Reshaping an antibody Fv against a bacterial Lrp/AsnC family regulator

The starting design was an antibody Fv that sat over a loop of a bacterial Lrp/AsnC family transcriptional regulator, reaching onto the neighboring strands and helices. Nothing here was measured in the laboratory: all structures and binding effects were computational predictions.

The target sequence was: MAAKAYCLIKVKPGKAFHVFESLSKLEYVELVEAVTGPYDIIAYLKAPDFSTLGKFILENIHTLDGIAETLTCNVIEFGK

The starting Fv was: VH: EVQLVESGGGLVQPGGSLRLSCAASGYTFTDYRIHWVRQAPGKGLEWIGGIKVEYGNTIFSPKFKGRFTISADTSKNTAYLQMNSLRAEDTAVYYCARSDSVTGMDYWGQGTLVTVSS VL: DIQMTQSPSSLSASVGDRVTITCRASSSVVYGGVHWYQQKPGKAPKLLIYSATNLQSGVPSRFSGSRSGTDFTLTISSLQPEDFATYYCQQILTYYTFGQGTKVEIK

A model of the two together, with the target as the first chain:
């Protein structure tokens, strides 16, 4: 049963493209989009379980140069 | 049973183009990634790139970006490797393999030989 | 980008020996695991160990994997004649980088 989340990301000034490219290389990042609004990037994450996903976020997302803030929203599966 | 079958290999002249196919069966094609991996005679394994079939997005080894493209046709359960501007050093057996985020490349095809020479 | 340095490049051992193959990742942050493959001449690679330590279904229990920091180890506890092959590590966190391979020969 895969763990899924959306990670909402604010970037530091001038860092949006760098963060976007860095995320697109990562195994557990299924999609990444630059967006308008209160956040700059939305990444859809998928990993084997939530423990793995949590470690990935802490060690491979939060450590990226250019990230200012993140908010992780775990996916709720209705009817599955 | 899961099967992957490569096809489209053969002899091609330098500067030429070739499209390889990877026909998948025995599983839900959109649930897995498809990768292309090559092996030159007597050499090790070299990952070329892959496609996340459900979304269609691709990722490439930096070595191959620009000359090779990867696509998939979900109506045919088939992935493709388009190779352009071929050189003698592209001579290799080309494998396709599937993966998911847990088990790695658990099923491989038997490979198709591409020979680039005049 | 993460490079995988595999050692040794080749080895010879006797049936029954304990064999150890090591891969070192170039980055101290390698998560999502390392996979190990066996390849016999003329055949496609076969997955042995996934996520550093997990034995793939159908693989003999003499194969095991371990991790210490950026060092990943494949161990064959008692080498058998059918273990003649080349072994590859692979990291999958950023791109899908294979090690250079280790050829195992049995005397």
């Amino acid at each position: 049963m895969a763990a899924k989340a959306y990670c909402l990301i604010k970037v530091k000034p001038g860092k949006a493209f760098h963060v976007f490219e860095s995320l697109s290389k990562l195994e557990y990042v299924e999609l990444v989009e630059a967006v308008t609004g209160p956040y700059d990037i939305i990444a859809y994450l998928k990993a084997p379980d939530f423990s793995t996903l949590g470690k990935f976020i802490l060690e491979n997302i939060h450590t990226l140069d250019g990230i200012a803030e993140t908010l992780t929203c775990n996916v709720i599966e209705f009817g599955k | 049973e899961v099967q992957l079958v490569e096809s489209g290999g053969g002899l091609v002249q330098p500067g030429g183009s070739l499209r390889l196919s990877c026909a998948a069966s025995g599983y839900t094609f959109t649930d897995y990634r498809i990768h292309w991996v090559r092996q030159a005679p007597g050499k090790g394994l070299e990952w070329i790139g892959g496609i996340k079939v459900e979304y269609g997005n691709t990722i490439f080894s930096p070595k191959f970006k620009g000359r090779f493209t990867i696509s998939a046709d979900t109506s045919k359960n088939t992935a493709y490797l388009q190779m352009n501007s071929l050189r003698a050093e592209d001579t290799a057996v080309y494998y396709c393999a599937r993966s998911d985020s847990v088990t790695g490349m658990d099923y491989w095809g038997q490979g198709t030989l591409v020979t680039v020479s005049s | 980008d993460i490079q995988m340095t595999q050692s040794p490049s080749s080895l010879s051992a006797s049936v029954g020996d304990r064999v150890t193959i090591t891969c070192r990742a170039s980055s101290s942050v390698v998560y999502g695991g390392v996979h190990w493959y066996q390849q016999k001449p003329g055949k496609a690679p076969k997955l042995l160990i996934y996520s550093a330590t997990n034995l793939q279904s159908g693989v003999p229990s003499r194969f095991s994997g371990s991790r210490s920091g950026t060092d990943f180890t494949l161990t064959i506890s008692s080498l058998q004649p059918e273990d003649f092959a080349t072994y590859y590590c692979q990291q999958i966190l950023t791109y899908y980088t294979f090690g250079q391979g280790t050829k195992v020969e049995i005397k």

Residues are numbered sequentially along each chain, not by an antibody scheme. H: and L: mark the heavy and light chains, and residues without a prefix belong to the target.

At the center of the site lay the target's Glu27. H:Arg33 formed salt bridges with it and with Glu30, L:Tyr96 gave it a hydrogen bond, and both H:Arg33 and L:Leu93 bonded to its backbone. Alongside, H:Lys52 and H:Asn57 of CDR-H2 held the backbone of Val29 and Glu30, respectively. Packing contacts surrounded this polar center, with CDR-H2 against Leu31 and Tyr44, CDR-H3 against Tyr28 and Pro48, and CDR-L3 against the helical residues Lys25, Phe56 and Asn60.

The first design combined H:I59L in CDR-H2 with L:Y95M in CDR-L3. Both original residues rested against the target's Lys25. The pair ranked better than the start and became the current lead. Both new residues still touched Lys25, and L:Met95 added a backbone-to-backbone hydrogen bond with it, although L:Thr94 lost its packing against Lys25 and L:Tyr96 its packing against Glu27. A flexible methionine may have let the two backbones approach, but the gain could not be assigned to either substitution alone.

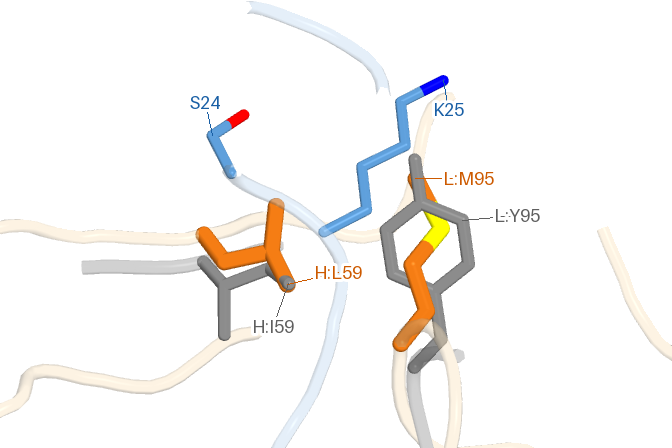
H:I59L and L:Y95M are shown near Ser24 and Lys25, with old side chains in gray, new ones in orange and target residues in blue. Throughout, dashed lines are the polar contacts of just the one model drawn; the text goes by what most predictions agree on, which may be fewer bonds.

The next design paired H:L59F with L:Y31P. In the current lead, H:Leu59 touched Lys25, while L:Tyr31 of CDR-L1 lay against Lys55 on a target helix. This combination was predicted to diminish binding greatly, and it was set aside. The Fv could no longer be placed reliably on the target, so there were no new contacts to read. Proline restricts the backbone and phenylalanine needs more room than leucine, and either might have disturbed the fit.

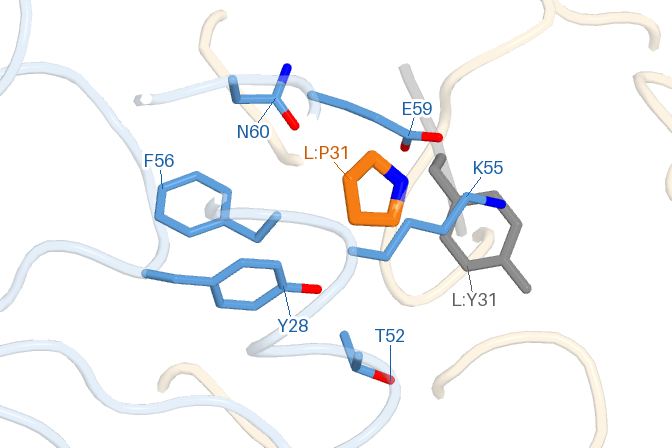
L:Y31P is shown with target residues Tyr28, Thr52, Lys55, Phe56, Glu59 and Asn60.

H:K52R exchanged one positive side chain for another. The lysine had hydrogen-bonded to the backbone of Val29 and lain against Glu30. The design ranked about the same, so the current lead kept its lysine. Arginine preserved both contacts and also bonded to the backbone of Leu26 and Glu27. Those additions brought no evident benefit, perhaps because burying more polar groups also meant giving up their bonds to water.

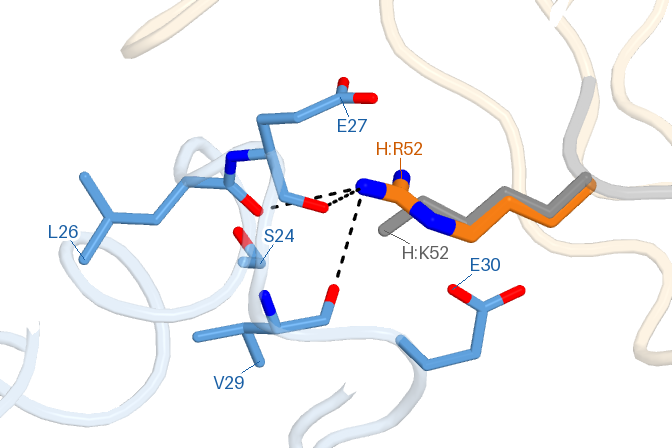
H:K52R is shown beside target residues Ser24, Leu26, Glu27, Val29 and Glu30.

H:L59F was then tried by itself, replacing the leucine that touched Lys25. It was computed to be unfavorable and was not kept. The phenylalanine found no lasting contact with the target, and L:Met95 lost both its packing and its backbone hydrogen bond with Lys25. New contacts from H:Ser101 to the Lys46 backbone and from L:Tyr31 to Glu59 did not compensate. The ring probably fitted poorly where the two chains met around Lys25. Since this loss was smaller than that of the earlier pair, the proline had probably done harm as well.

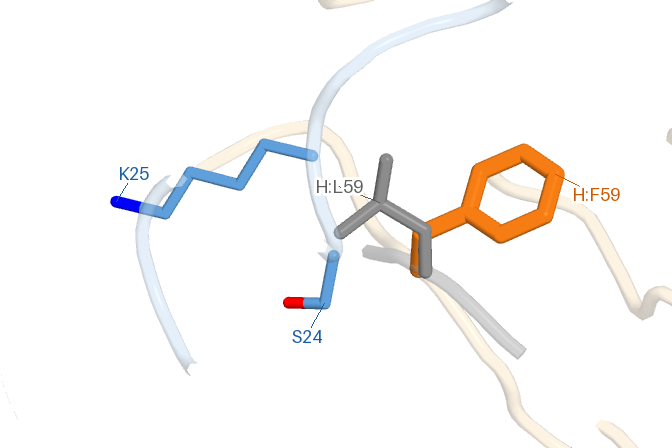
H:L59F is shown next to the target's Ser24 and Lys25.

Another design changed two neighbors in CDR-L3, with L:I92F and L:L93G. L:Ile92 had touched Glu27, while L:Leu93 had bonded backbone to backbone with Glu27 and nestled against Phe56 and Asn60. The design ranked far worse and was dropped, with no dependable bound arrangement emerging. Glycine would have removed a hydrophobic contact and loosened the loop, and phenylalanine may have crowded Glu27, but the two effects were not separated.

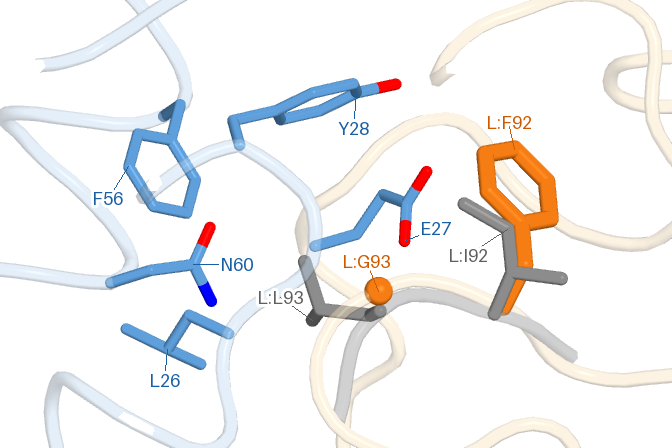
L:I92F and L:L93G are overlaid on the earlier design's pose, near target residues Leu26, Glu27, Tyr28, Phe56 and Asn60.

H:K52L put a hydrocarbon side chain in place of the lysine that met the Val29 backbone and Glu30. This was expected to reduce affinity sharply, and the current lead stood. The position of the Fv became uncertain. A leucine side chain can neither donate a hydrogen bond nor complement a nearby glutamate, which likely made it a poor partner for this polar stretch.

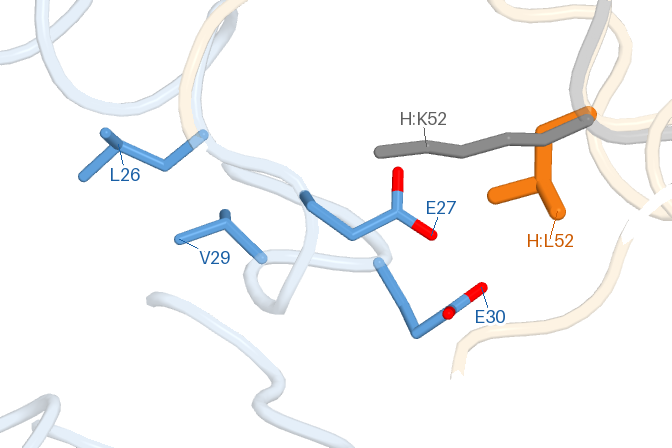
H:K52L is superimposed on the earlier design's pose, with target residues Leu26, Glu27, Val29 and Glu30.

In CDR-L1, L:G33L replaced a glycine that had no persistent contact with the target. The substitution was predicted to boost binding and was carried forward. The new leucine settled against Tyr28. Nearby, L:Tyr31 gained packing against Phe56 and hydrogen bonds to the backbone of Lys55 and Phe56. Leucine plausibly filled unused space beside the target's aromatic ring, and it may also have shifted its own loop toward the helix.

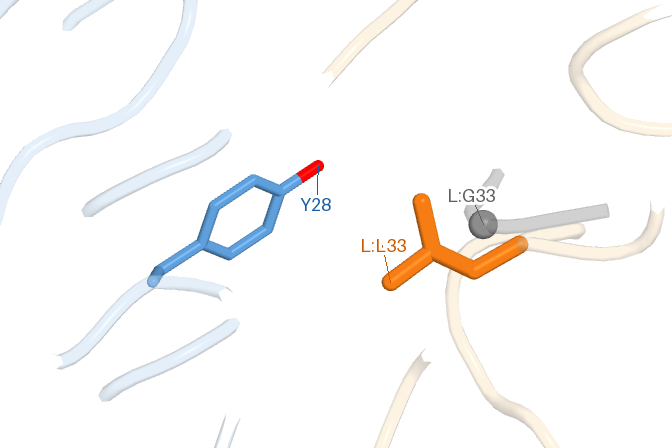
L:G33L is shown with the target's Tyr28.

H:V102F and L:I92V came together. H:Val102 in CDR-H3 had touched Pro48, and L:Ile92 had touched Glu27. The pair was expected to help, and this design became the current lead. H:Phe102 spread across Lys46, Ala47 and Pro48, while the smaller L:Val92 maintained the Glu27 contact. Aromatic rings often sit well against proline, so wider coverage was an appealing explanation, although this design alone could not divide the credit.

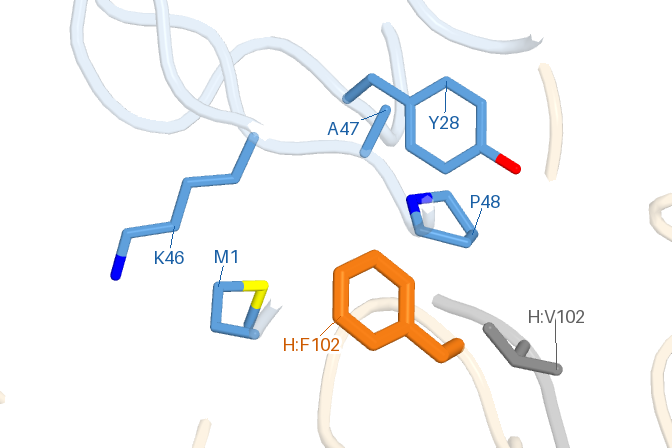
H:V102F is shown among target residues Met1, Tyr28, Lys46, Ala47 and Pro48.

The following design carried H:R33K and L:Y31M. The CDR-H1 arginine had made salt bridges with Glu27 and Glu30 and bonded to the Glu27 backbone. The tyrosine, at this stage, touched Tyr28, Thr52, Lys55 and Phe56 and bonded to the backbone of the latter two. The design ranked worse, and neither substitution was retained. H:Lys33 kept only the Glu27 salt bridge, and L:Met31 only the packing against Lys55 and Phe56. Elsewhere, H:Ser101 gained a hydrogen bond to Glu27, but H:Tyr55 lost touch with Tyr44. Both replacements had fewer ways to hydrogen-bond, so either could have contributed.

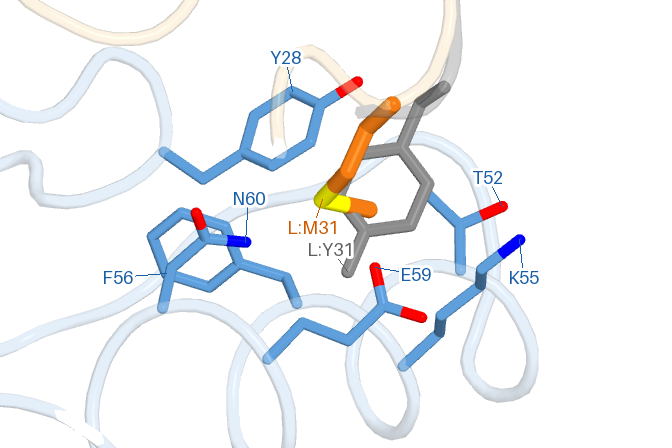
L:Y31M is shown alongside target residues Tyr28, Thr52, Lys55, Phe56, Glu59 and Asn60.

Back in CDR-H3, H:S101V replaced a small polar residue that now lay against Glu27. It was expected to enhance affinity and joined the current lead. The valine made contact with Tyr28, Lys46 and Ala47 instead. An aromatic ring, the carbon stem of a lysine and an alanine all offer nonpolar surface, which probably suited valine's methyl groups better than serine's hydroxyl.

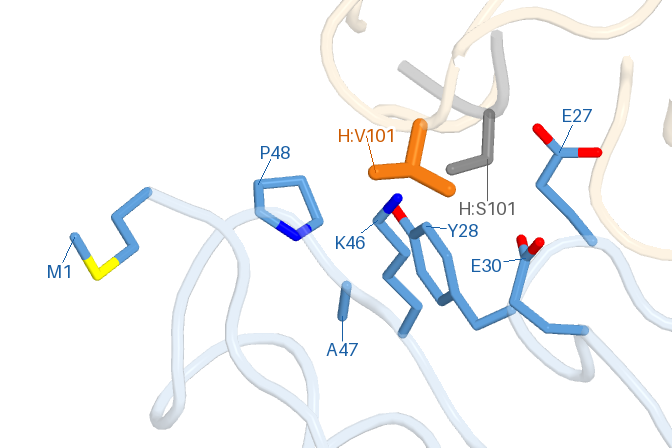
H:S101V is shown with target residues Met1, Glu27, Tyr28, Glu30, Lys46, Ala47 and Pro48.

H:R33K then appeared with H:F102V, which restored the original valine. The arginine had been holding Glu27 and Glu30, and the phenylalanine had been lying against Ala2 and Pro48. Together the substitutions were expected to hurt, and the current lead was unchanged. H:Lys33 kept its salt bridge and backbone bond with Glu27 but missed Glu30, while H:Val102 reached only Pro48. H:Lys52 picked up a bond to the Glu30 backbone. Both designs containing H:Lys33 had thus lost the Glu30 salt bridge, suggesting that arginine's broad guanidinium group was better at spanning the two glutamates. Removing the aromatic ring may also have mattered here.

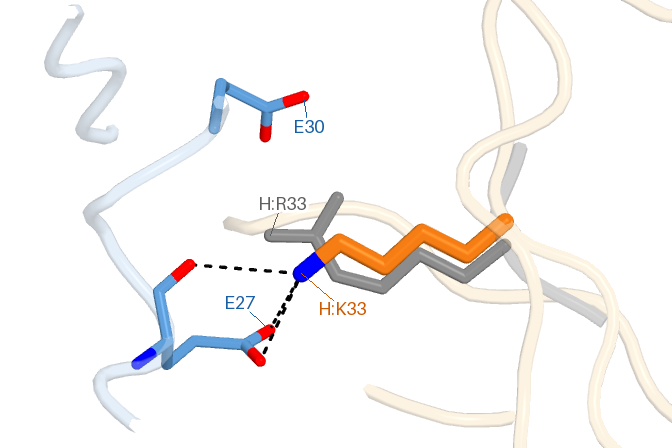
H:R33K is shown with the target's Glu27 and Glu30.

H:K52R was tried again in the updated current lead, where the lysine still bonded to the Val29 backbone and leaned on Glu30. This time it was computed to be unfavorable, and lysine stayed. Arginine retained those contacts and added a bond to the Glu27 backbone and a salt bridge with Glu30, while L:Leu93 lost contact with Asn60. The contacts did not clearly explain the result, though the bulkier group may have nudged the rest of the interface.

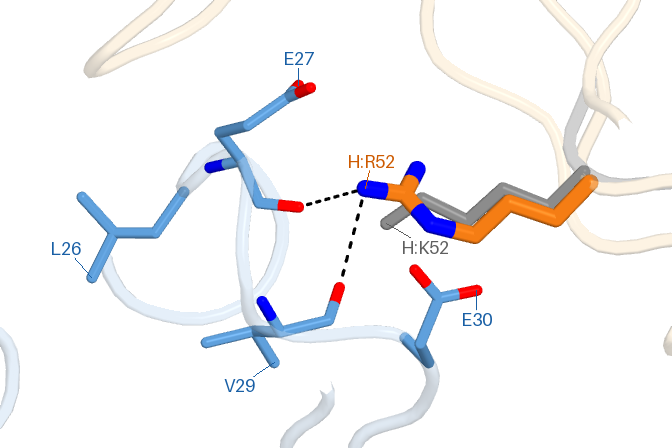
H:K52R is shown near target residues Leu26, Glu27, Val29 and Glu30.

H:L59E introduced a negative charge where leucine had rested against the positive Lys25. It was predicted to diminish binding severely and was discarded. No trustworthy placement of the Fv was found, so there was no sign of a salt bridge. The position seemed to favor aliphatic packing, perhaps against the lysine's carbon stem. A carboxylate may also have been costly to bury, or repelled by the glutamates of the site.

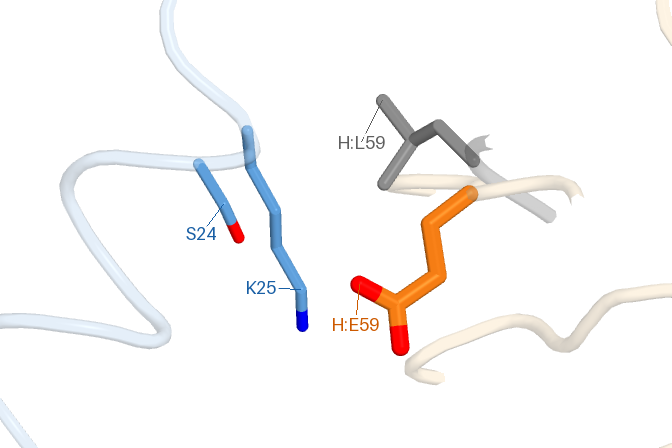
H:L59E is shown beside the target's Ser24 and Lys25.

H:Y55F removed the hydroxyl from the CDR-H2 tyrosine that lay against the strand residues Leu31 and Tyr44. The design ranked better and took over as the current lead. Phenylalanine touched the same partners, so the contacts alone did not account for the gain. Possibly the ring did the useful packing, while the hydroxyl had been partly shielded from water without gaining a bond to the target.

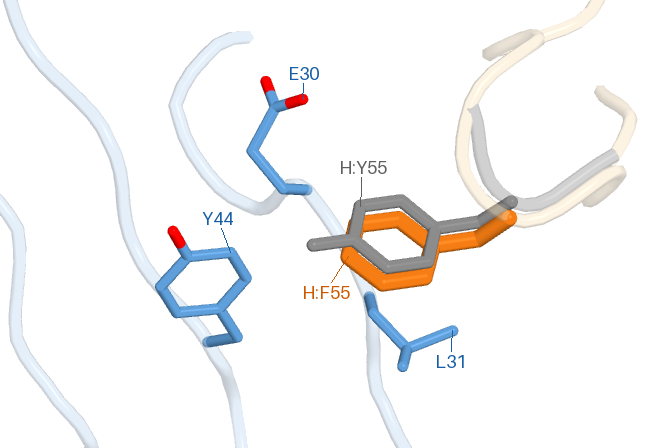
H:Y55F is shown with target residues Glu30, Leu31 and Tyr44.

H:K52N placed a neutral polar residue where lysine had reached the Val29 backbone and Glu30. The design ranked far worse and was not adopted. Its binding geometry could not be established with any confidence. Asparagine can donate hydrogen bonds, but like leucine it is shorter than lysine and uncharged. Taken with the milder arginine results, this suggested that the position needed reach and positive charge, with lysine the best fit among those tried.

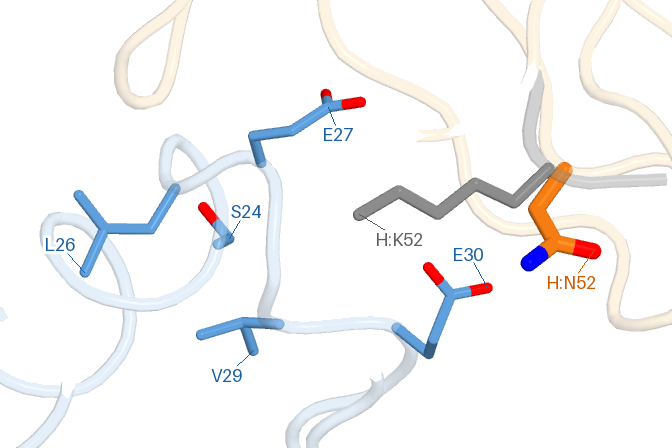
H:K52N is laid onto the earlier design's pose, near target residues Ser24, Leu26, Glu27, Val29 and Glu30.

The best design overall was therefore the one that added H:Y55F to H:I59L, H:S101V, H:V102F, L:G33L, L:I92V and L:Y95M. It ranked far better than the start, and its interface was predicted with confidence.

Its sequence was: VH: EVQLVESGGGLVQPGGSLRLSCAASGYTFTDYRIHWVRQAPGKGLEWIGGIKVEFGNTLFSPKFKGRFTISADTSKNTAYLQMNSLRAEDTAVYYCARSDVFTGMDYWGQGTLVTVSS VL: DIQMTQSPSSLSASVGDRVTITCRASSSVVYGLVHWYQQKPGKAPKLLIYSATNLQSGVPSRFSGSRSGTDFTLTISSLQPEDFATYYCQQVLTMYTFGQGTKVEIK

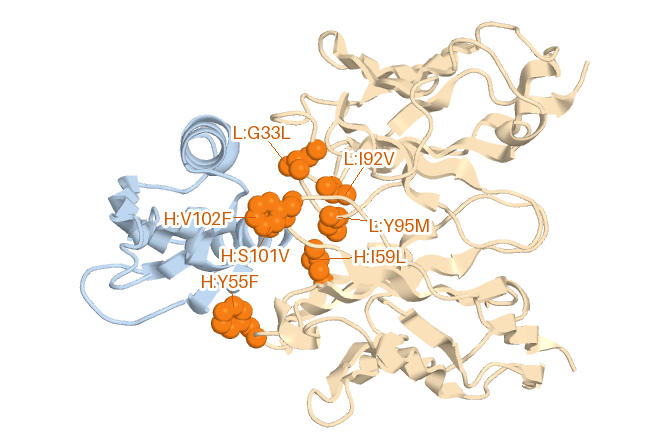
The whole final complex is shown with the target in pale blue, the binder in pale orange and the side chains that differ from the start as orange spheres.

What the predictions favored against this target was, first, a polar center matched to the stretch from Glu27 to Glu30. That meant H:Arg33 spanning both glutamates and the long, positive H:Lys52 reaching the Val29 backbone. Hydrogen bonds from H:Asn57, L:Tyr96 and the backbone of L:Leu93 completed the center, although none of these three was varied on its own.

Around it, the predictions favored nonpolar side chains sized to each patch. Branched aliphatic residues suited the surface around Tyr28, as with L:Leu33 and H:Val101, and a plain aromatic ring, H:Phe55, suited Leu31 and Tyr44. Paired substitutions gave less direct support to H:Phe102 over Pro48, L:Val92 beside Glu27, and H:Leu59 and L:Met95 around Lys25, as well as to keeping L:Tyr31 and L:Leu93 against the helix bearing Lys55 and Phe56.

The predictions argued against shorter, neutral replacements for H:Lys52, and against an aromatic or acidic residue in place of H:Leu59. They also disfavored the combinations that put proline or glycine into the light chain's contact loops, or lysine in place of H:Arg33. Extra hydrogen bonds were not enough by themselves, as H:K52R showed. The favored designs preserved the charged center and fitted hydrophobic side chains around it.